Engineer: Which surface of the cyanobacterial Photosystem II reaction center Psb28 protein does this antibody Fv cover?

The target sequence is MTARIQLAIGIDEEASDVKITRSKDGDTSVAVFFFESPNCMTGPNAATNEILGMYMIDEEGEIITRNVNAKFINGKSAGIEAIHKINGQYEWERFLRFMNRYAEANGMSLNKA

The starting Fv is VH: QVQLVQSGAEVKKPGSSVKVSCKASGGDISELAISWVRQAPGQGLEWMGWIFPILEAVNYAQKFQGRVIITADESSNTAYMELNSLKSEDTAVYYCAKGPDNDFGEFSGGFFGAFAIWGQGTMVTVSS VL: DIVLTQTPLSLPVSLGDQASISCRSSQSLGESDRLTYIHWYLQKPGQSPKLLIYKISNRASGVPDRFSGSGSGTDFTLKISRVEAEDLGVYFCSQSIGLKRATFGAGTKLELK

A model of the two together, with the target as the first chain:
């Protein structure tokens, strides 16, 4: 199964930016995804889609965050920001496996032992 | 504010390798996407690749695939670019660069490709 | 691969002139599944490049409002409303495609007549 991200059920999205920070003690990380022109808001189904969260989907299942926020500039949609908090090593390792699969699906290289 | 400080100029013979360092301060290298860009004397800029250490990910420009190795060492807060099988055409200034610093409440550009912060450059001269 | 074509390659000006620099991307209309961003840099002799404009029209921190960027599709423009001495140097456009790669134009040298 190809790793993918969805904001509305069944509609694949490509993140415009991702920022990841780690707490000073290393116990938590926060990943912030930005979708400047999400398909769910600009595609043929824009009027009928509801954004339920951000779903990171691969062969192991789903990683979900409900912390998604619409951004508006001058009254027009500027995009969606999704915030995923990652607590502990188990969640981090699962998130990293998803991100590696997502990177491969988008033609990026992995080069670390 | 993140700053990037590079290693000093190098003179190399054809066929050898060079490894340029890029030390970050004011931020954790693991959280930074660091790109390498070179510029031959009197010429334009040429993107070589990037590393995003927290994701254990690298990406190389096709022209350099097989000759360039980009790594990071979190303990020294330093990224490295190694270029192998050097030729005179590899004489250039080599830069490391990264996108803008942002907090979680604001995005401005992609972490990739909008290079707001640059190292000072490292001249690598390849001559016999 | 993407090719960025800058015109002109050399732009002689007098101080106080308006200047306009063009950047044309080889990736044209019909590439609907990619995010395409144009950025602009100024490089002065002996210095690292400095980001001026990102994502077509947004000024980077500390960049004077005499600089503006515009464009769509494959055609993008950097304008300087009143050239000052500190604006002299080489201007590069750059294109990023999502999270994958970046390319640079050949540069436009802004110089005194």
């Amino acid at each position: 199964m190809t790793a993918r991200i969805q904001l509305a059920i069944g509609i694949d999205e490509e993140a415009s930016d991702v920022k990841i920070t780690r707490s000073k003690d290393g116990d938590t990380s926060v990943a912030v995804f930005f979708f400047e022109s999400p398909n769910c808001m600009t595609g043929p189904n824009a009027a009928t889609n509801e954004i339920l969260g951000m779903y990171m989907i691969d062969e192991e299942g789903e990683i979900i965050t409900r912390n998604v926020n619409a951004k508006f500039i001058n009254g027009k949609s500027a995009g969606i920001e999704a915030i995923h908090k990652i607590n502990g090593q188990y969640e981090w390792e699962r998130f990293l496996r998803f991100m590696n699969r997502y990177a491969e699906a988008n033609g990026m290289s992995l080069n670390k032992a | 504010q993140v700053q990037l400080v590079q290693s000093g100029a190098e003179v190399k013979k054809p066929g050898s390798s060079v490894k340029v360092s890029c030390k970050a301060s004011g931020g954790d290298i693991s959280e930074l996407a660091i790109s390498w860009v070179r510029q031959a004397p009197g010429q334009g800029l040429e993107w070589m690749g990037w590393i995003f250490p927290i994701l254990e990910a690298v990406n190389y420009a096709q022209k350099f695939q097989g000759r360039v190795i980009i790594t990071a060492d979190e303990s020294s807060n330093t990224a490295y670019m190694e270029l192998n099988s050097l030729k005179s055409e590899d004489t250039a200034v080599y830069y490391c660069a990264k996108g803008p610093d942002n907090d979680f409440g604001e995005f401005s550009g992609g972490f990739f490709g909008a290079f707001a912060i640059w190292g000072q450059g490292t001249m690598v001269t390849v001559s016999s | 691969d993407i090719v960025l074509t800058q015109t002109p390659l050399s732009l002689p000006v007098s101080l106080g002139d308006q200047a306009s620099i063009s950047c044309r991307s080889s990736q044209s209309l019909g590439e609907s599944d990619r995010l395409t961003y144009i950025h602009w840099y100024l490089q002065k002799p002996g210095q690292s490049p400095k980001l001026l404009i990102y994502k077509i029209s947004n000024r980077a921190s500390g960049v004077p409002d005499r600089f503006s960027g515009s464009g769509s599709g494959t055609d993008f423009t950097l304008k300087i409303s009143r050239v000052e001495a500190e604006d002299l140097g080489v201007y590069f456009c750059s294109q990023s495609i999502g999270l994958k790669r970046a390319t640079f134009g050949a540069g436009t040298k802004l110089e005194l007549k």

Analyst: It covers a stretch of strands, a neighboring helix and nearby loops, including the C-terminal tail. VH reaches target Ile20, Trp92 and Met99, while VL meets target Ser16 and Glu36. Numbering is sequential along each chain. All structures and effects here are computed, with the interface judged from predictions rather than measurements.

Engineer: What happens with VH Val58Ala and VL Leu35Val?

Analyst: This variant is predicted to improve binding and becomes the template. In CDR-H2, Val58 rests against target Asn111, whereas Ala58 forms a backbone-to-backbone hydrogen bond with it, perhaps because the smaller side chain lets the chains approach. In CDR-L1, Val35 loses most of leucine's contact with target Ser16. VH Phe52 and VL Leu99 also gain packing on target Ile20 and Val18, respectively. Neither substitution can take the credit alone.

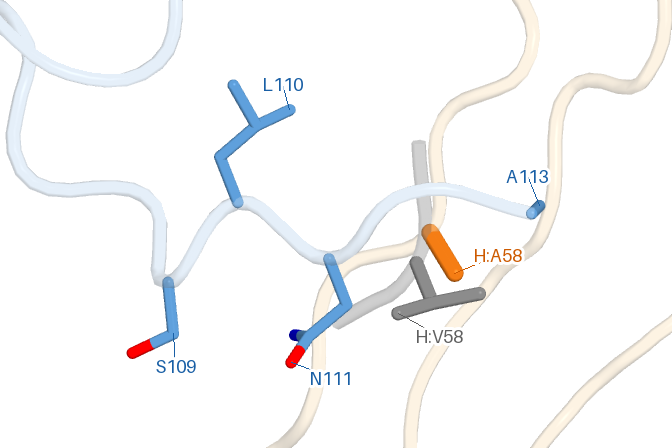
VH Val58Ala beside target Ser109, Leu110 and Asn111, with the old side chain gray, the new one orange and target residues blue. In every panel, a dashed line is a polar contact in that particular model; the text goes by what most predictions agree on, which may be fewer bonds.

Engineer: How about VH Phe52Ser with VL Lys55Ile?

Analyst: Affinity is expected to fall sharply, and the Fv has no reliable placement. In the template, Phe52 of CDR-H2 lies against target Ile20, and Lys55 of CDR-L2 forms a salt bridge with target Glu36. Serine offers little nonpolar surface and isoleucine has no charge, so either loss could matter.

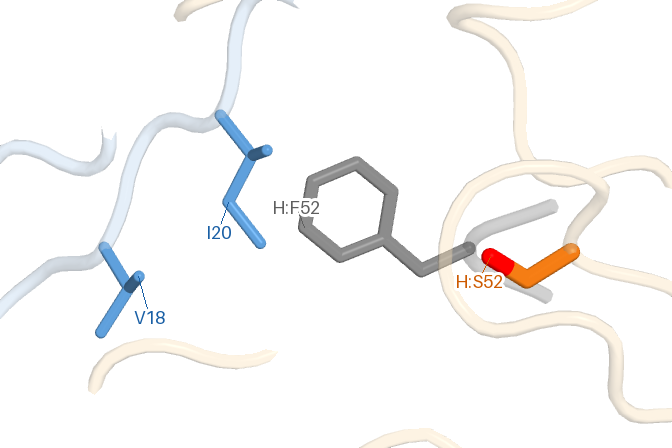
VH Phe52Ser near target Val18 and Ile20.

Engineer: And VH Gly105Phe with Gly110Ile, in CDR-H3?

Analyst: The pair is predicted to impair binding severely, leaving no trustworthy pose. The glycines only graze target Ile73 and Asp17, respectively. Glycine allows tight turns, so bulky replacements may distort the loop or crowd the interface.

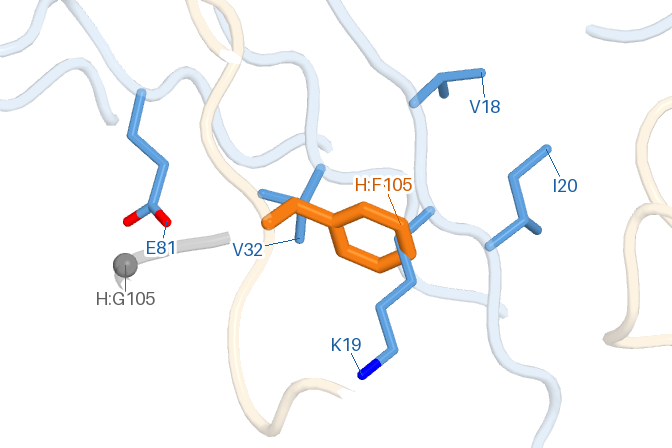
VH Gly105Phe, overlaid on the template's pose, near target Val18, Lys19, Ile20 and Val32.

Engineer: What do VH Ile54Leu and VL Val35Leu do?

Analyst: They are expected to reduce affinity greatly, and the complex cannot be modelled confidently. Ile54 of CDR-H2 nestles against target Ile20, Arg22 and Trp92, while Val35 hardly engages. Since the starting Fv docks with Leu35, suspicion falls on Leu54, whose different branching may fit poorly, though that is an inference.

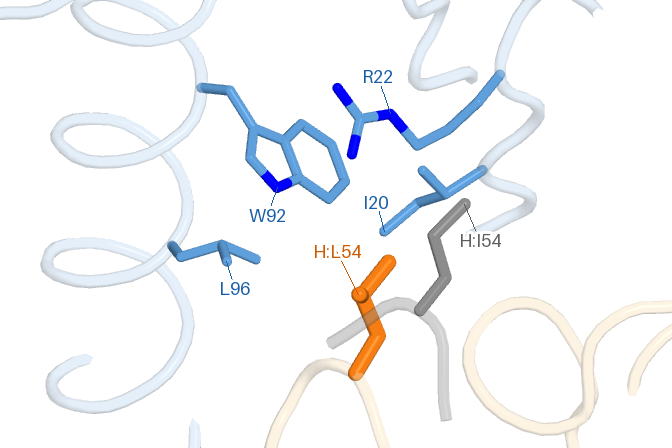
VH Ile54Leu among target Ile20, Arg22, Trp92 and Leu96.

Engineer: What about VH Gly110Pro and Phe111Tyr?

Analyst: Binding is predicted to be badly impaired, with no dependable pose. Gly110 skims target Asp17, and Phe111, also in CDR-H3, hydrogen-bonds to Asp17 through its backbone while packing against it and target Val18. Proline could restrict that backbone, or tyrosine's hydroxyl could lack room.

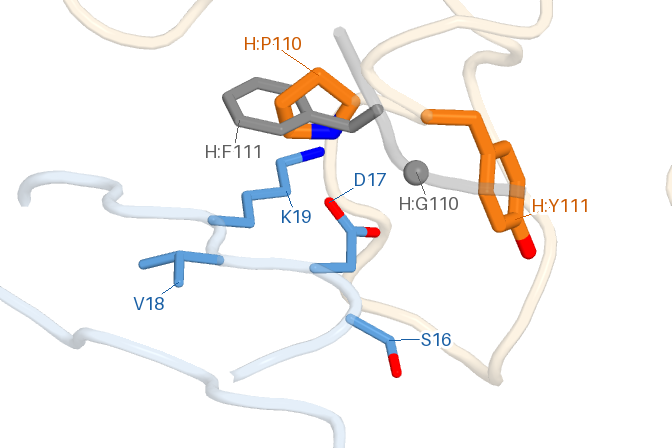
VH Gly110Pro and Phe111Tyr beside target Asp17, Val18 and Lys19.

Engineer: How does VH Asn59Pro with VL Leu99Arg fare?

Analyst: A large drop in affinity is expected, and the docking is uncertain. Asn59 of CDR-H2 touches target Met108 and hydrogen-bonds to the backbone of target Ser109, which proline's side chain cannot do. Leu99 of CDR-L3 sits against target Asp17, Val18 and Met108, a partly greasy spot that may not accommodate arginine's charge.

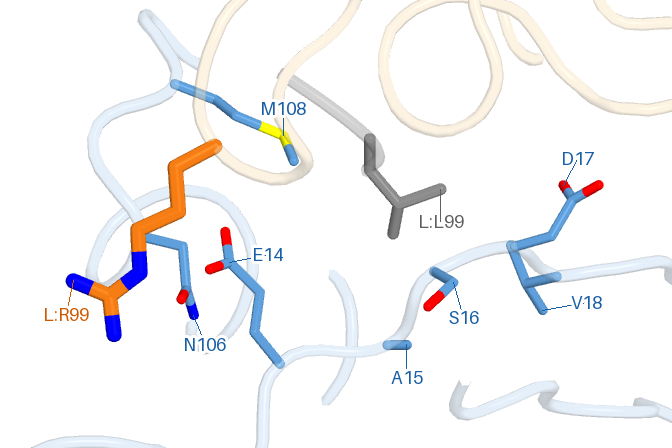
VL Leu99Arg, overlaid on the template's pose, near target Asp17, Val18 and Met108.

Engineer: And VH Phe52Leu with Phe104Tyr?

Analyst: Predicted binding is essentially unchanged, so the template stays. Phe52 contacts target Ile20, and Phe104 of CDR-H3 contacts target Asp17, Val18, Lys19, Val32 and Phe34, yet neither replacement keeps a consistent contact. VL Leu99 also loses some packing. New hydrogen bonds may compensate, from VH Tyr60 to target Asn111 and between the backbones of VH Phe111 and target Val18. Neither replaced phenylalanine appears indispensable.

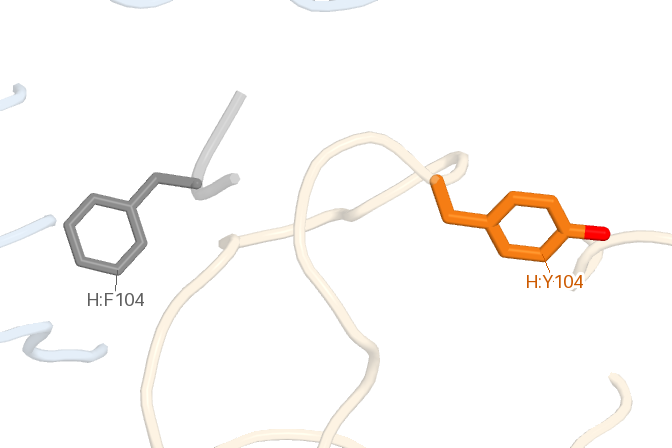
VH Phe104Tyr, with the template overlaid on the variant's pose and no target residue near enough to draw.

Engineer: What comes of VH Ala57Leu and Asn102Asp?

Analyst: Together they are expected to enhance affinity, and both enter the template. Ala57 of CDR-H2 scarcely reaches the target, whereas leucine packs against target Asn100 and Ala103 on the helix and Leu110 in the tail. In CDR-H3, Asn102 has no stable partner in the preceding template, but aspartate forms a salt bridge with target Lys19. Filling space and pairing charges could both contribute.

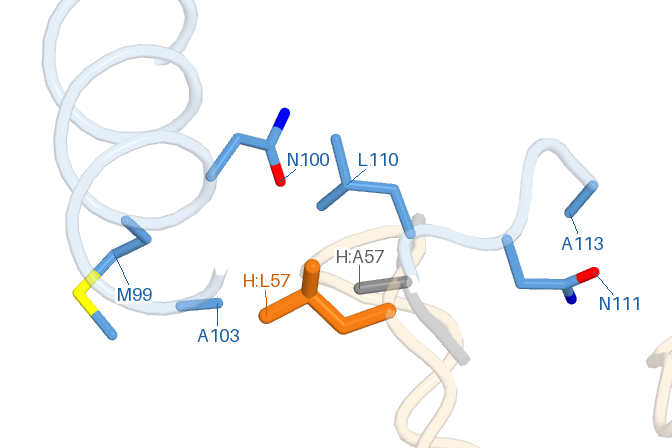
VH Ala57Leu near target Asn100, Ala103 and Leu110.

Engineer: What about VH Leu57Gly with VL Ser32Asp?

Analyst: That combination is predicted to impair binding heavily, and no convincing pose emerges. Glycine removes the side chain that meets target Asn100, Ala103 and Leu110, and may loosen the loop. Ser32 of CDR-L1 just brushes target Glu14, which an aspartate might repel.

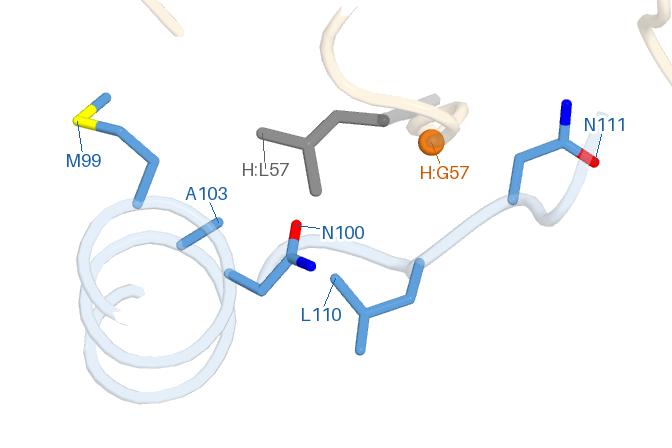
VH Leu57Gly, overlaid on the template's pose, near target Asn100, Ala103 and Leu110.

Engineer: And VH Ile51Phe with VL Lys55Phe?

Analyst: Expected affinity is reduced. Phe51 of CDR-H2 gains packing on target Asn111, which isoleucine hardly reaches. Phe55 finds target Ile73 but gives up the salt bridge to target Glu36, and VL Tyr37 loses its hydrogen bond to that glutamate too. The added packing probably fails to repay the lost polar contacts.

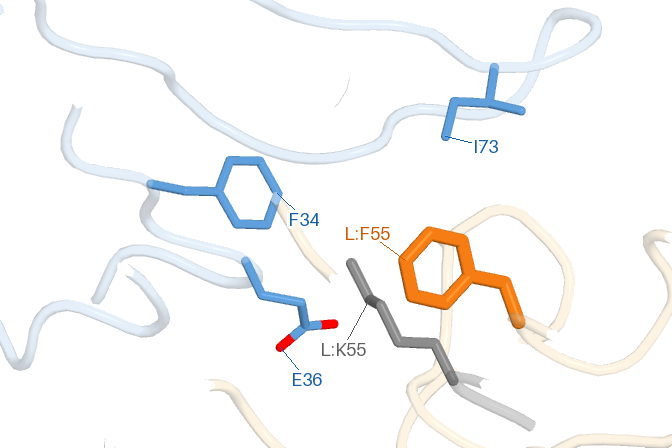
VL Lys55Phe near target Phe34, Glu36 and Ile73.

Engineer: How do VH Glu31Asp and Gly109Arg turn out?

Analyst: They are predicted to impair binding. Glu31 of CDR-H1 lies on target Thr21 and hydrogen-bonds to the backbone of target Arg22, and the shorter aspartate does neither. Gly109 of CDR-H3 has a backbone hydrogen bond to target Asp17, whereas arginine merely grazes Asp17 and target Glu36. VH Phe107 gains packing, apparently too little to compensate.

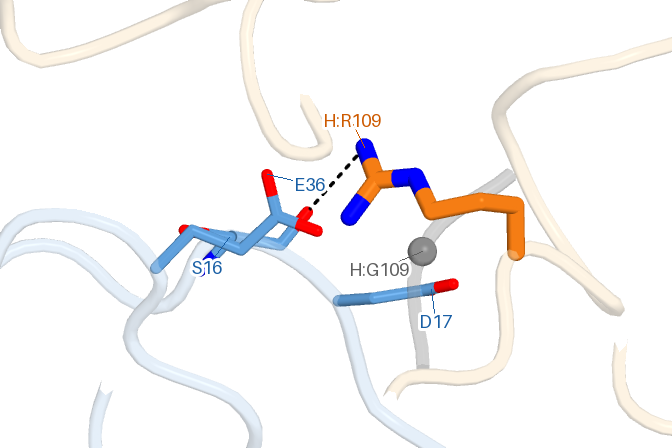
VH Gly109Arg near target Ser16, Asp17 and Glu36.

Engineer: What happens with VL Val35Asn and Tyr37Arg?

Analyst: This CDR-L1 pair is predicted to improve binding and is carried into the template. Valine makes little contact, but asparagine hydrogen-bonds to target Ser16 and the backbone of target Glu14. Arginine replaces tyrosine's packing and hydrogen bond at target Glu36 with a salt bridge. Both seem suited to this polar, acidic patch, although their contributions are not separated.

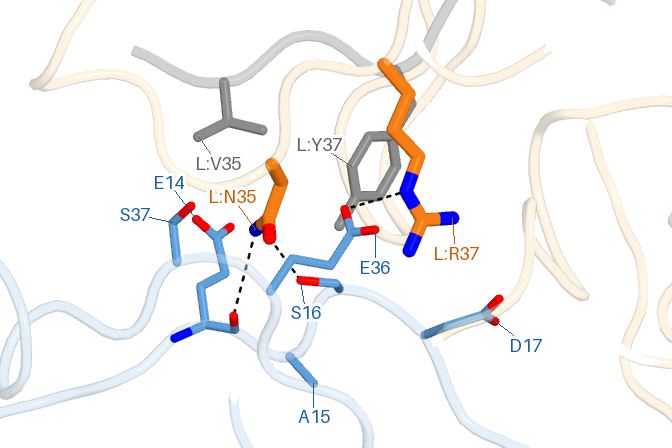
VL Val35Asn and Tyr37Arg beside target Glu14, Ser16 and Glu36.

Engineer: And VH Glu31Asn with Asn59Asp?

Analyst: They are expected to reduce affinity substantially. Asn31 loses glutamate's packing on target Thr21 and its hydrogen bond to the backbone of target Arg22, again suggesting that length matters. Asp59 still touches target Met108, though a charge may be unwelcome there. Some contacts appear elsewhere, and the contacts alone do not explain so large a loss.

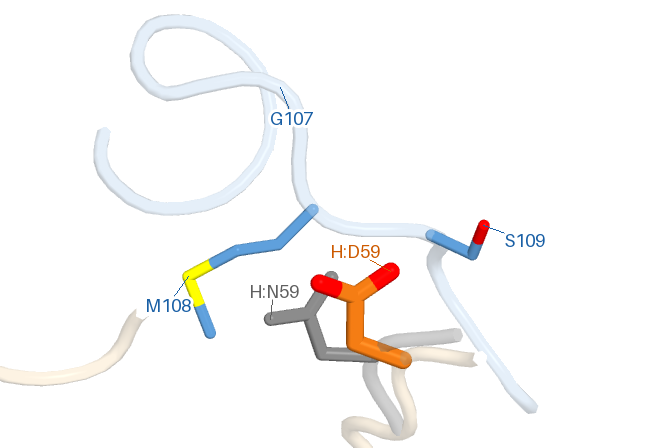
VH Asn59Asp near target Gly107, Met108 and Ser109.

Engineer: What about VH Gly110Asp with Phe111Lys?

Analyst: Severely impaired binding is predicted, without a credible pose. Gly110 lies close to target Asp17, which aspartate could repel. Phe111 hydrogen-bonds to Asp17 through its backbone and packs on it and target Lys19, so lysine would remove the ring and bring like charges together. Every variant replacing Gly110 fares poorly, but each carries another substitution.

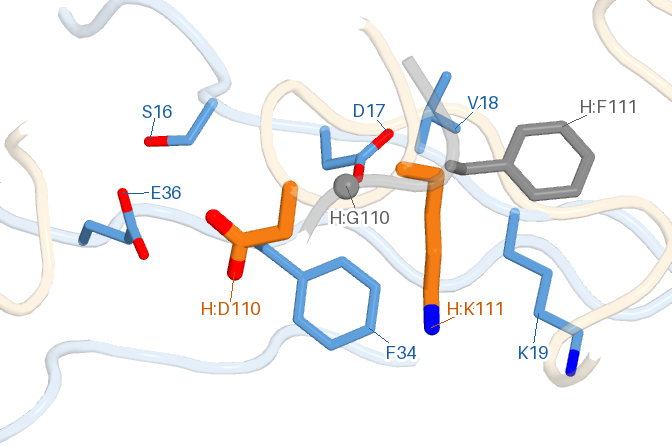
VH Gly110Asp and Phe111Lys, overlaid on the template's pose, near target Asp17, Val18 and Lys19.

Engineer: Which design comes out best?

Analyst: The one carrying VH Ala57Leu, Val58Ala and Asn102Asp with VL Leu35Asn and Tyr37Arg, relative to the start. It is expected to enhance affinity greatly, though its modelled interface is only moderately certain.

Its sequence is VH: QVQLVQSGAEVKKPGSSVKVSCKASGGDISELAISWVRQAPGQGLEWMGWIFPILELANYAQKFQGRVIITADESSNTAYMELNSLKSEDTAVYYCAKGPDDDFGEFSGGFFGAFAIWGQGTMVTVSS VL: DIVLTQTPLSLPVSLGDQASISCRSSQSLGESDRNTRIHWYLQKPGQSPKLLIYKISNRASGVPDRFSGSGSGTDFTLKISRVEAEDLGVYFCSQSIGLKRATFGAGTKLELK

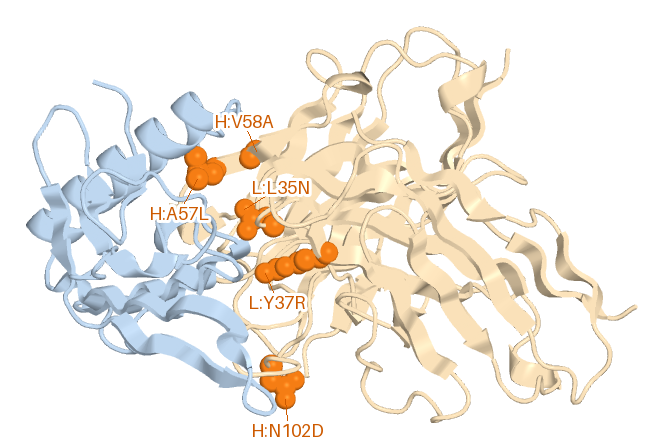
The whole final complex, with the target pale blue, the binder pale orange and side chains differing from the start as orange spheres.

Engineer: So what does this target want from a binder?

Analyst: The predictions favor nonpolar CDR-H2 side chains against the strand and helix: VH Ile54 and Leu55 around target Ile20, Trp92 and Met99, and Leu57 at target Ala103. A small VH Ala58 accompanies backbone pairing with the tail, while VL Leu99 covers target Val18 and Met108. VH Phe111 holds target Asp17, and the long VH Glu31 reaches the backbone of target Arg22.

On the acidic side, they favor positive VL Arg37 and Lys55 at target Glu36, and polar VL Asn35 at target Ser16. VH Asp102 is less certain, since its salt bridge is not among the final model's contacts.

With the caution that substitutions come in pairs, the predictions argue against replacing VH Gly105, Gly109 or Gly110, shortening VH Glu31, stripping the charge from VL Lys55, or putting prolines or charges at the snug nonpolar contacts.